# Substitutions in a minibinder against an ArsR-family regulator

The target was a DNA-binding transcriptional regulator of the ArsR family from Eubacteriales, or possibly one domain of it.

Target sequence: MNTKQLARIHKALSNENRLEIFLSILEYEQKDFEATPDCIMQKIRRNLCIGAPTVSHHLKELSDAGLISTAKDGKYLVATVNKDIIKDLSNEFNFSGMNQ

The site was a largely helical surface of leucines, isoleucines and phenylalanines, bordered by acidic residues and a C-terminal loop. The binder had 83 residues in three helices.

Starting binder: DEIIKEFLIKMIIFLIDKIKKLKKIIKKLKGKDEKKEKKLEKKAKKLKKLFKILIKALRNAKEEELADIFIKIYEKIKKIFNN

Backbone model:
């Protein structure tokens, strides 16, 4: 991952609501049960007290930064962590986190 | 401060990747190698616990605590994969 891509990620996560949305998506990714994707979006809207258009805006910002992918599952919007960024960041950590 | 948060986020993503990989391996081993299956389940459980600690740290911990949390979790991850 280059410095331009890393800076884009930092900017995308600098907003408190956007960071919380991303962390909620990460928590959903590691959970080992079949909660529907709309449950996650409804929980995010309730916990942050923001409307669906505001959530959609934040999801677009996260997607544009390459952190998540969005898709429709029927009538529901699904957000998942971007597979490529998971692989790239996971590989970088093995060496960067071990630096001195 | 932004640097340590970046490392915490990278560590969280690393844990997600490893937990997902462990779940796939565990599923393939079900009913075939019970001893290895249980060993990997124990590793996945430990990694999930560390994931929750890191998420909580990003949400709630004082800025001055983040470096200590990172170091402690990093060492625990190393132990999990070296054993």
């Amino acid at each position: 991952m280059n410095t331009k891509q890393l800076a884009r990620i930092h900017k995308a996560l600098s907003n408190e609501n956007r960071l919380e949305i991303f962390l909620s998506i990460l928590e959903y990714e590691q959970k080992d049960f079949e909660a529907t994707p709309d449950c996650i979006m409804q929980k995010i809207r309730r916990n942050l007290c923001i409307g669906a258009p505001t959530v959609s805006h934040h999801l677009k910002e996260l997607s544009d930064a390459g952190l998540i992918s969005t898709a429709k599952d029927g009538k529901y919007l699904v957000a998942t962590v971007n597979k490529d960024i998971i692989k790239d960041l996971s590989n970088e950590f093995n060496f960067s986190g071990m630096n001195q | 401060d932004e640097i340590i948060k970046e490392f915490l986020i990278k560590m969280i993503i690393f844990l997600i990747d490893k937990i997902k990989k462990l779940k796939k391996i565990i599923k393939k081993l079900k009913g075939k190698d019970e001893k290895k299956e249980k060993k990997l389940e124990k590793k996945a459980k430990k990694l999930k616990k560390l994931f929750k600690i890191l998420i909580k740290a990003l949400r709630n911990a004082k800025e001055e605590e983040l470096a200590d949390i990172f170091i402690k979790i990093y060492e625990k991850i190393k132990k999990i994969f070296n054993n």

Structures and binding effects alike were computed rather than measured, so however plausible, they remain predictions. Each variant was made from the incumbent, the best design at that point, and compared with it. Residues belong to the binder unless labelled as the target's.

## 1. K10W+F14V

K10W+F14V was annotated as enhancing predicted affinity. On helix 1, K10 had touched target L89 and F93 and formed a salt bridge with target E92. Tryptophan gave up the bridge but added target I9, L67 and I85. F14 had met target S90 and F93, whereas valine met target L89, F93 and F95. Broader hydrophobic coverage probably helped, though neither substitution was isolated. Both were carried forward.

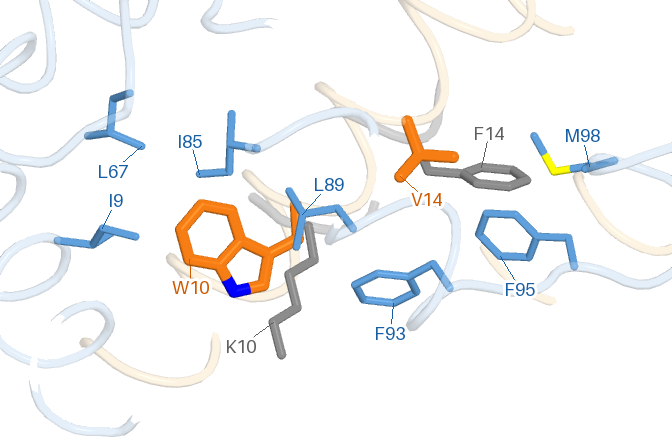
K10W+F14V, with old side chains gray, new ones orange and target residues blue, including I9, L89, F93 and F95. These views use one predicted model apiece and draw its polar contacts as dashes; the text goes by what most predictions agree on, which may be fewer bonds.

## 2. E2D+F81V

With E2D+F81V on the binder, computed affinity roughly matched that of the incumbent, which stayed. Aspartate preserved position 2's contact with target H10. On helix 3, valine lost the packing of F81 against target G97 and M98, suggesting that this loop contact contributed little.

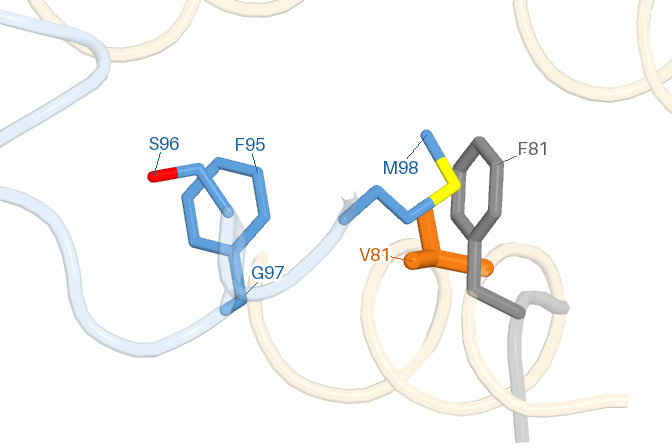
F81V beside target F95, S96, G97 and M98.

## 3. I16A+L58I

With I16A+L58I, predicted affinity stayed about where it was, and neither substitution was kept. Alanine traded packing against target L26 and E29 for a backbone hydrogen bond to target Q30. On helix 2, either side chain at 58 reached target L23. Gains and losses elsewhere may have balanced out.

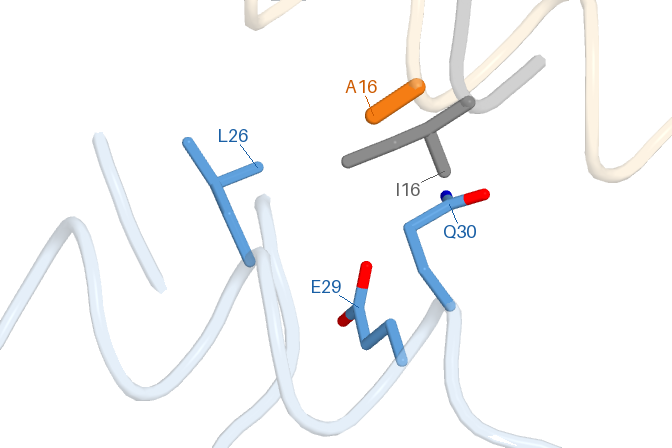
I16A beside target L26, E29 and Q30.

## 4. I12T+K18L

Here I12T+K18L was examined, and modelled binding was essentially unaffected. Threonine still touched target L26. K18 had hydrogen-bonded to target N99 and the backbone of target M98; leucine lost those bonds, kept the packing against that methionine and added target F95. Nonpolar contact apparently compensated for polar contact, and the incumbent stood.

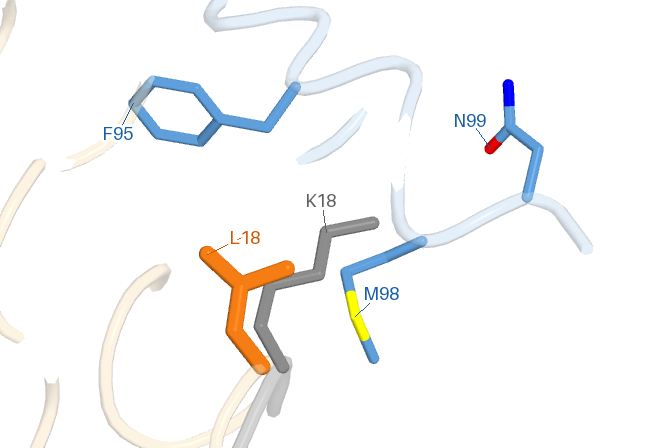
K18L with target F95, M98 and N99.

## 5. E6Q+F51Y

For E6Q+F51Y, predicted affinity was lower than the incumbent's. E6 had rested against target H10 and hydrogen-bonded to it, while glutamine only grazed target L6 and H10. On helix 2, tyrosine kept the contacts of F51 and added hydrogen bonds to the backbone of target L26 and E27. Looser packing at 6 or the cost of burying a hydroxyl could have been responsible. The pair was dropped.

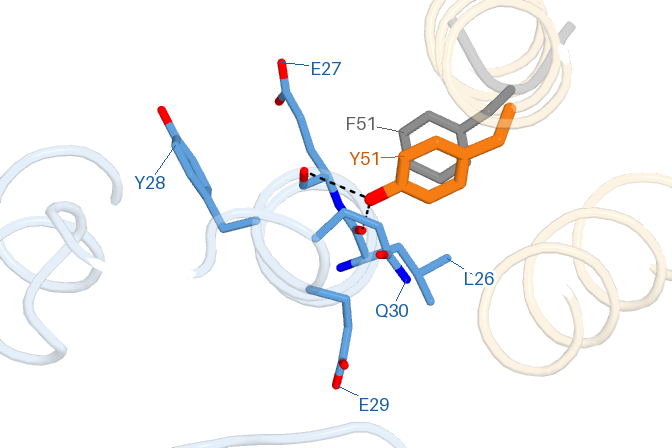
F51Y along target L26 through Q30.

## 6. I25K

I25K was annotated as neutral for predicted affinity and was not kept. Neither side chain at this helix 1 position made lasting contact with the target, which probably explained the tolerance for a new charge.

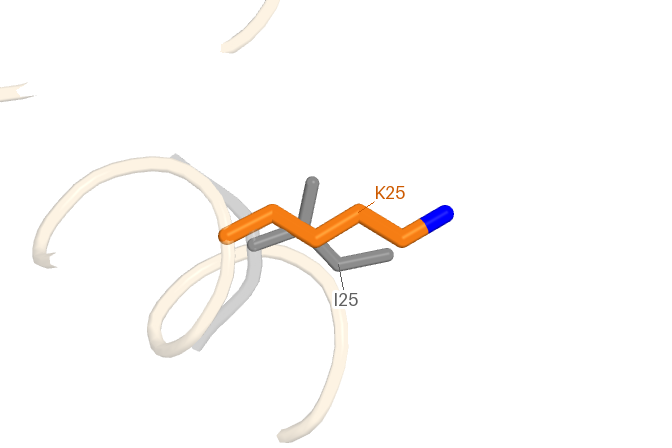
I25K, with no target residue near enough to draw.

## 7. E2Y+L15F

With E2Y+L15F on the binder, computed affinity decreased sharply. Tyrosine still touched target H10, and phenylalanine lost the faint contact of L15 with target M98. Those local changes hardly explained the drop. However, V14 also left target F93 and I77 left target F95, so the added bulk may have disturbed packing indirectly. The incumbent stayed.

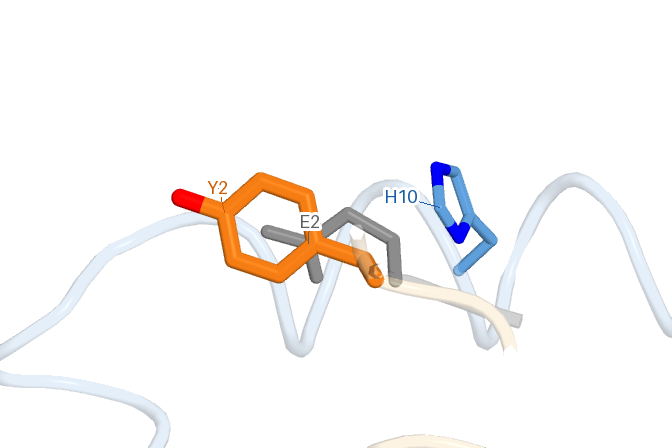
E2Y next to target H10.

## 8. E6N+F81Y

With E6N+F81Y, predicted affinity fell, and the pair was discarded. The shorter asparagine lost the hydrogen bond and close packing with target H10. Tyrosine merely brushed target S96, where F81 had met target G97 and M98. Since variant 2 had tolerated losing those loop contacts, position 6 was the likelier cause, though unproven.

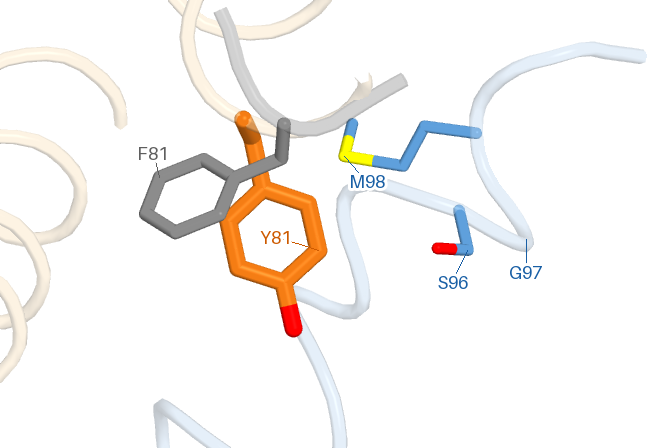
F81Y near target S96, G97 and M98.

## 9. R59K

Here R59K was examined, and modelled binding was greatly diminished. From helix 2, arginine had formed salt bridges with both target E20 and E27. Lysine touched the first but bridged only the second, and I9 and I13 both lost target F22. The broad guanidinium group apparently spanned two carboxylates as a single amine could not. Arginine stayed.

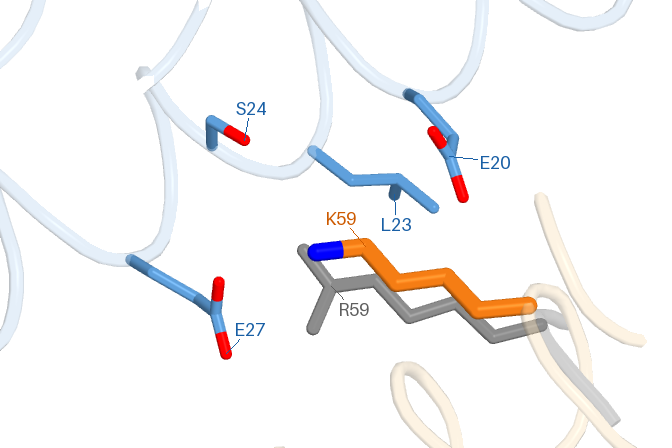
R59K with target E20, L23, S24 and E27.

## 10. D17M

For D17M, predicted affinity was lower than the incumbent's, so aspartate remained. Both side chains reached from helix 1 to target I86. Elsewhere, K48 replaced I19 against target Q30, and I55 gained target L23. The contacts did not explain the loss.

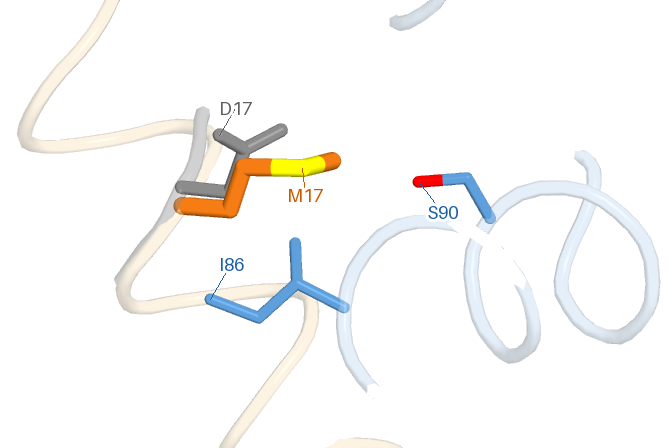
D17M beside target I86 and S90.

## 11. V14G+I55M

V14G+I55M was annotated as reducing predicted affinity and was dropped. Glycine removed the contacts of V14 with target L89, F93 and F95, while methionine on helix 2 kept target E27 and added target L23. The vacated hydrophobic space, along with glycine's low helix propensity, probably outweighed that addition.

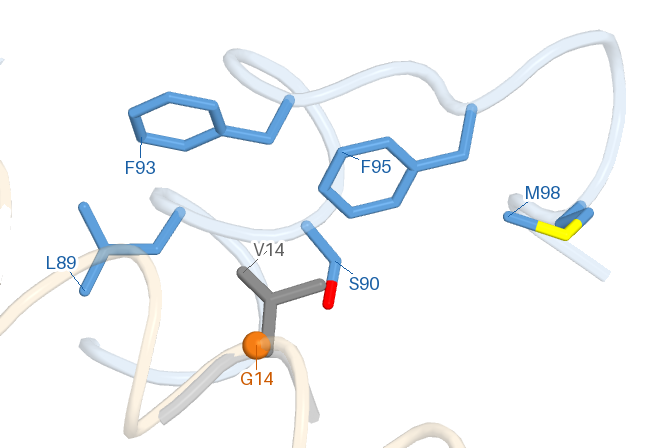
V14G facing target L89, F93 and F95.

## 12. I16L

With I16L on the binder, computed affinity increased relative to the incumbent. Isoleucine had touched target L26 and E29, whereas leucine touched target E29 and Q30. I19 lost its contact with target Q30, but K23 gained a hydrogen bond to that residue's backbone, I9 reached target L19, and I55 reached target L23. Moving the side-chain branch outward may have let the helices seat better. I16L was carried forward.

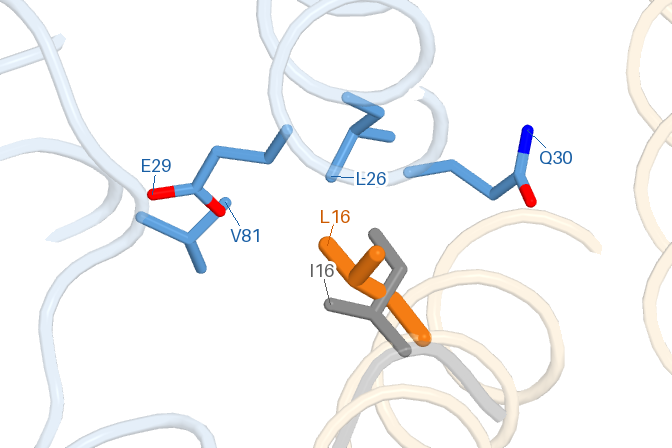
I16L among target L26, E29, Q30 and V81.

## 13. L16Y+F51I

With L16Y+F51I, predicted affinity fell steeply. Tyrosine extended to target L26, V81 and I86 and hydrogen-bonded to target E29. F51 had covered target L26, E27 and Q30, but isoleucine kept only the last. The binder shifted on the target, and I9 lost target L13 and F22. Extra bulk at one position and less at the other may have unseated it. Neither substitution was kept.

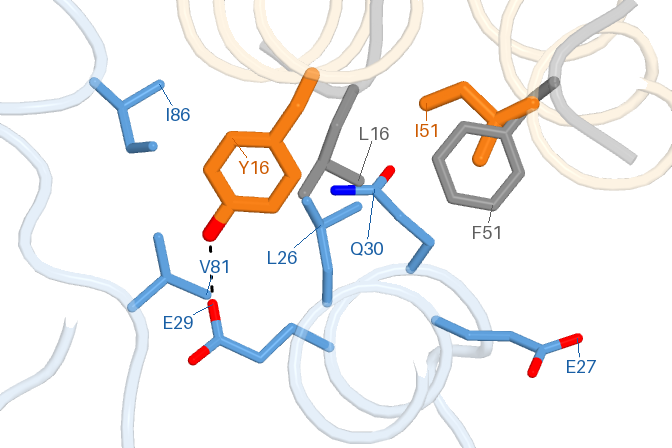
L16Y+F51I with target L26, E27, E29, Q30, V81 and I86.

## 14. F51T+K52S

Here F51T+K52S was examined, and modelled binding was diminished. Threonine, like isoleucine before it, lost target L26 and E27. Serine gained a hydrogen bond to target Q30 where K52 had lacked a stable partner, but I9 lost target L13 and L19. The new bond seemingly could not replace the ring's packing, and the incumbent stood.

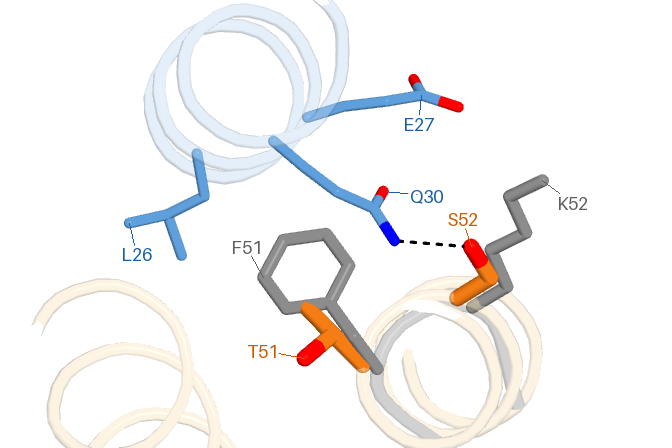
F51T+K52S beside target L26, E27 and Q30.

## 15. K18V+I77L

For K18V+I77L, predicted affinity was lower than the incumbent's. Valine only skimmed target M98, against which K18 had rested, and leucine on helix 3 lost the contact of I77 with target F95. Either could have loosened the hold on the target's C-terminal loop. Both were dropped.

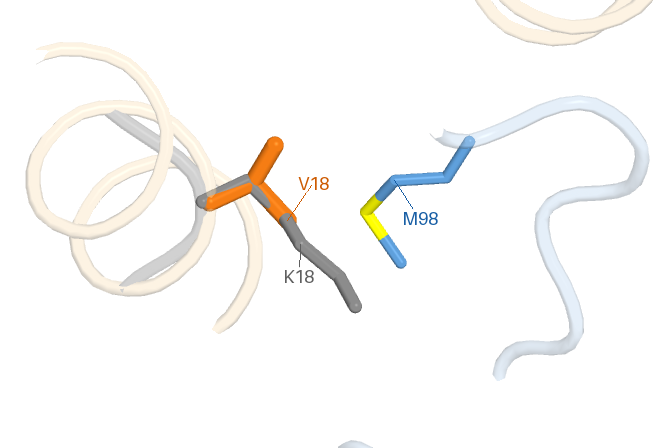
K18V next to target M98.

## 16. D17L+K20H

D17L+K20H was annotated as strongly reducing predicted affinity and was discarded. Leucine kept target I86 and added target S90, histidine lost the marginal contact of K20 with target E29, and I9 left target F22. These changes did not account well for so large a drop, although a hydrophobic replacement for D17 had again accompanied a loss.

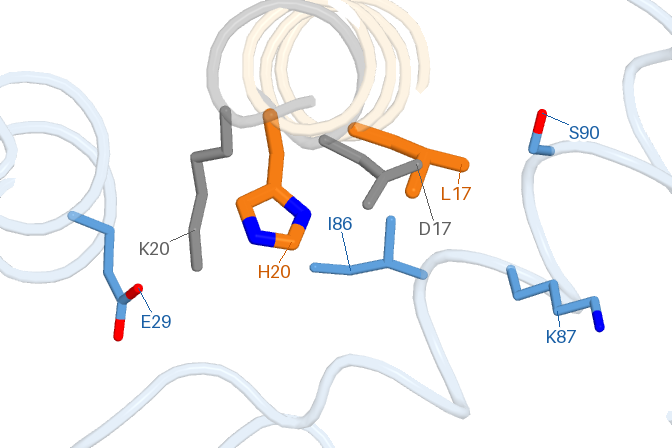
D17L+K20H with target E29, I86, K87 and S90.

## 17. I9A+N82S

With I9A+N82S on the binder, computed affinity decreased, and the incumbent stayed. On helix 1, I9 had nestled against target L13, L19 and F22, while alanine scarcely reached the first. Serine on helix 3 lost only a glancing contact with target S96, making the missing hydrophobic bulk at 9 the more plausible cause.

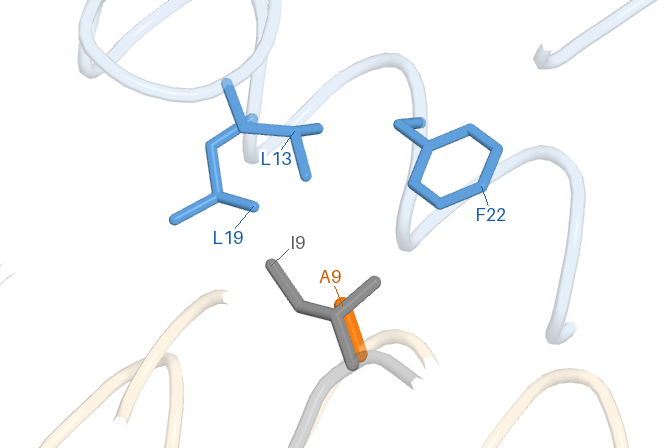
I9A facing target L13, L19 and F22.

## 18. R59K

With R59K, now in the incumbent carrying L16, predicted affinity fell. Lysine lay against target E20 and L23 but again formed a salt bridge only with target E27. The repeat supported a need to pair with both glutamates, and arginine was retained.

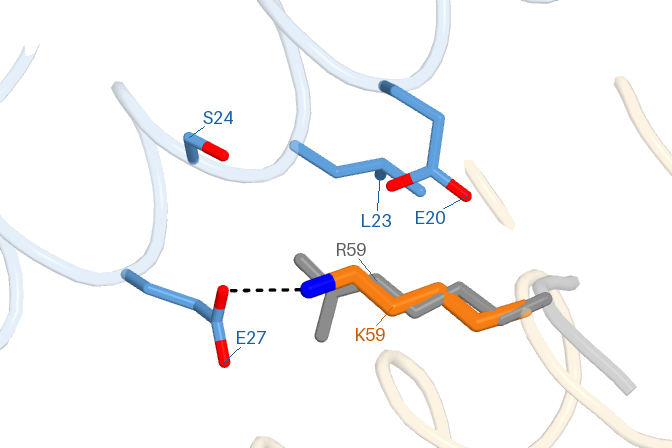
R59K near target E20, L23, S24 and E27.

## 19. E6L+W10F

Here E6L+W10F was examined, and modelled binding was enhanced. Leucine gave up the hydrogen bond to target H10 but packed against both that residue and target L6. Phenylalanine kept target I9 and L89 while exchanging target L67, I85 and F93 for target M1 and L6. Together they probably formed a better nonpolar patch against the target's N-terminal region, though their contributions were not separated. Both were carried forward.

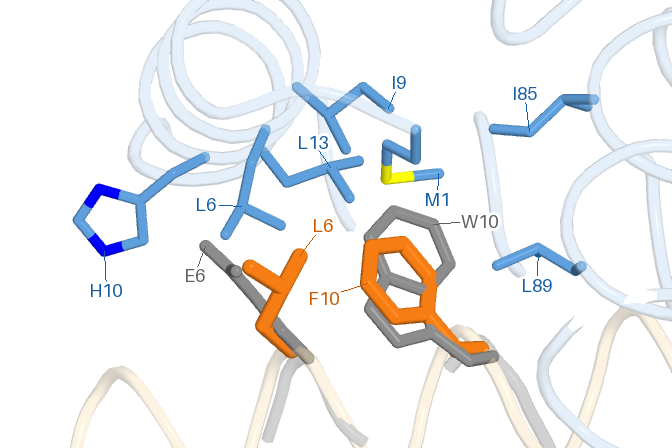
E6L+W10F with target M1, L6, I9, H10 and L89.

## The resulting design

Variant 19 was the overall best, with far better predicted binding than the start, from which it differed by E6L+K10F+F14V+I16L. Its interface was modelled with confidence.

Final binder: DEIIKLFLIFMIIVLLDKIKKLKKIIKKLKGKDEKKEKKLEKKAKKLKKLFKILIKALRNAKEEELADIFIKIYEKIKKIFNN

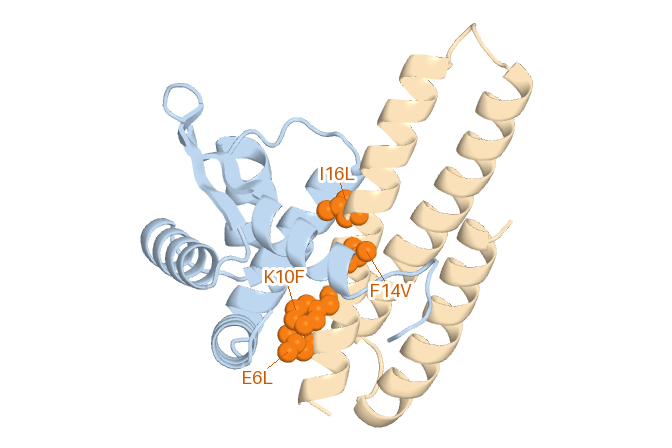
The whole final complex, with the target pale blue, the binder pale orange and side chains that differ from the start as orange spheres.

## What the target wanted from a binder

The predictions favored a hydrophobic face on helix 1 with carefully sized side chains. Leucine at 6 and phenylalanine at 10 covered the target's N-terminal region, isoleucine at 9 met target L13, L19 and F22, and valine at 14 met target L89, F93 and F95. Leucine at 16, beside target L26, E29 and Q30, was the only gain traced to a single substitution.

On helix 2, they favored phenylalanine at 51 across target L26, E27 and Q30, and arginine at 59 to bridge target E20 and E27. Helix 3 covered target F93 and F95 with side chains including F70, Y74 and I77.

The clearest things to avoid were lysine at 59 and methionine in place of aspartate at 17, each of which lowered predicted affinity alone. Paired substitutions also argued, less directly, against amides at 6, stripping the side chain at 9 or 14, bulky aromatics at 2, 15 or 16, and replacing F51. Added hydrogen bonds did not reliably improve predicted binding, which tended to favor well-fitted nonpolar packing with the arginine's salt bridges intact.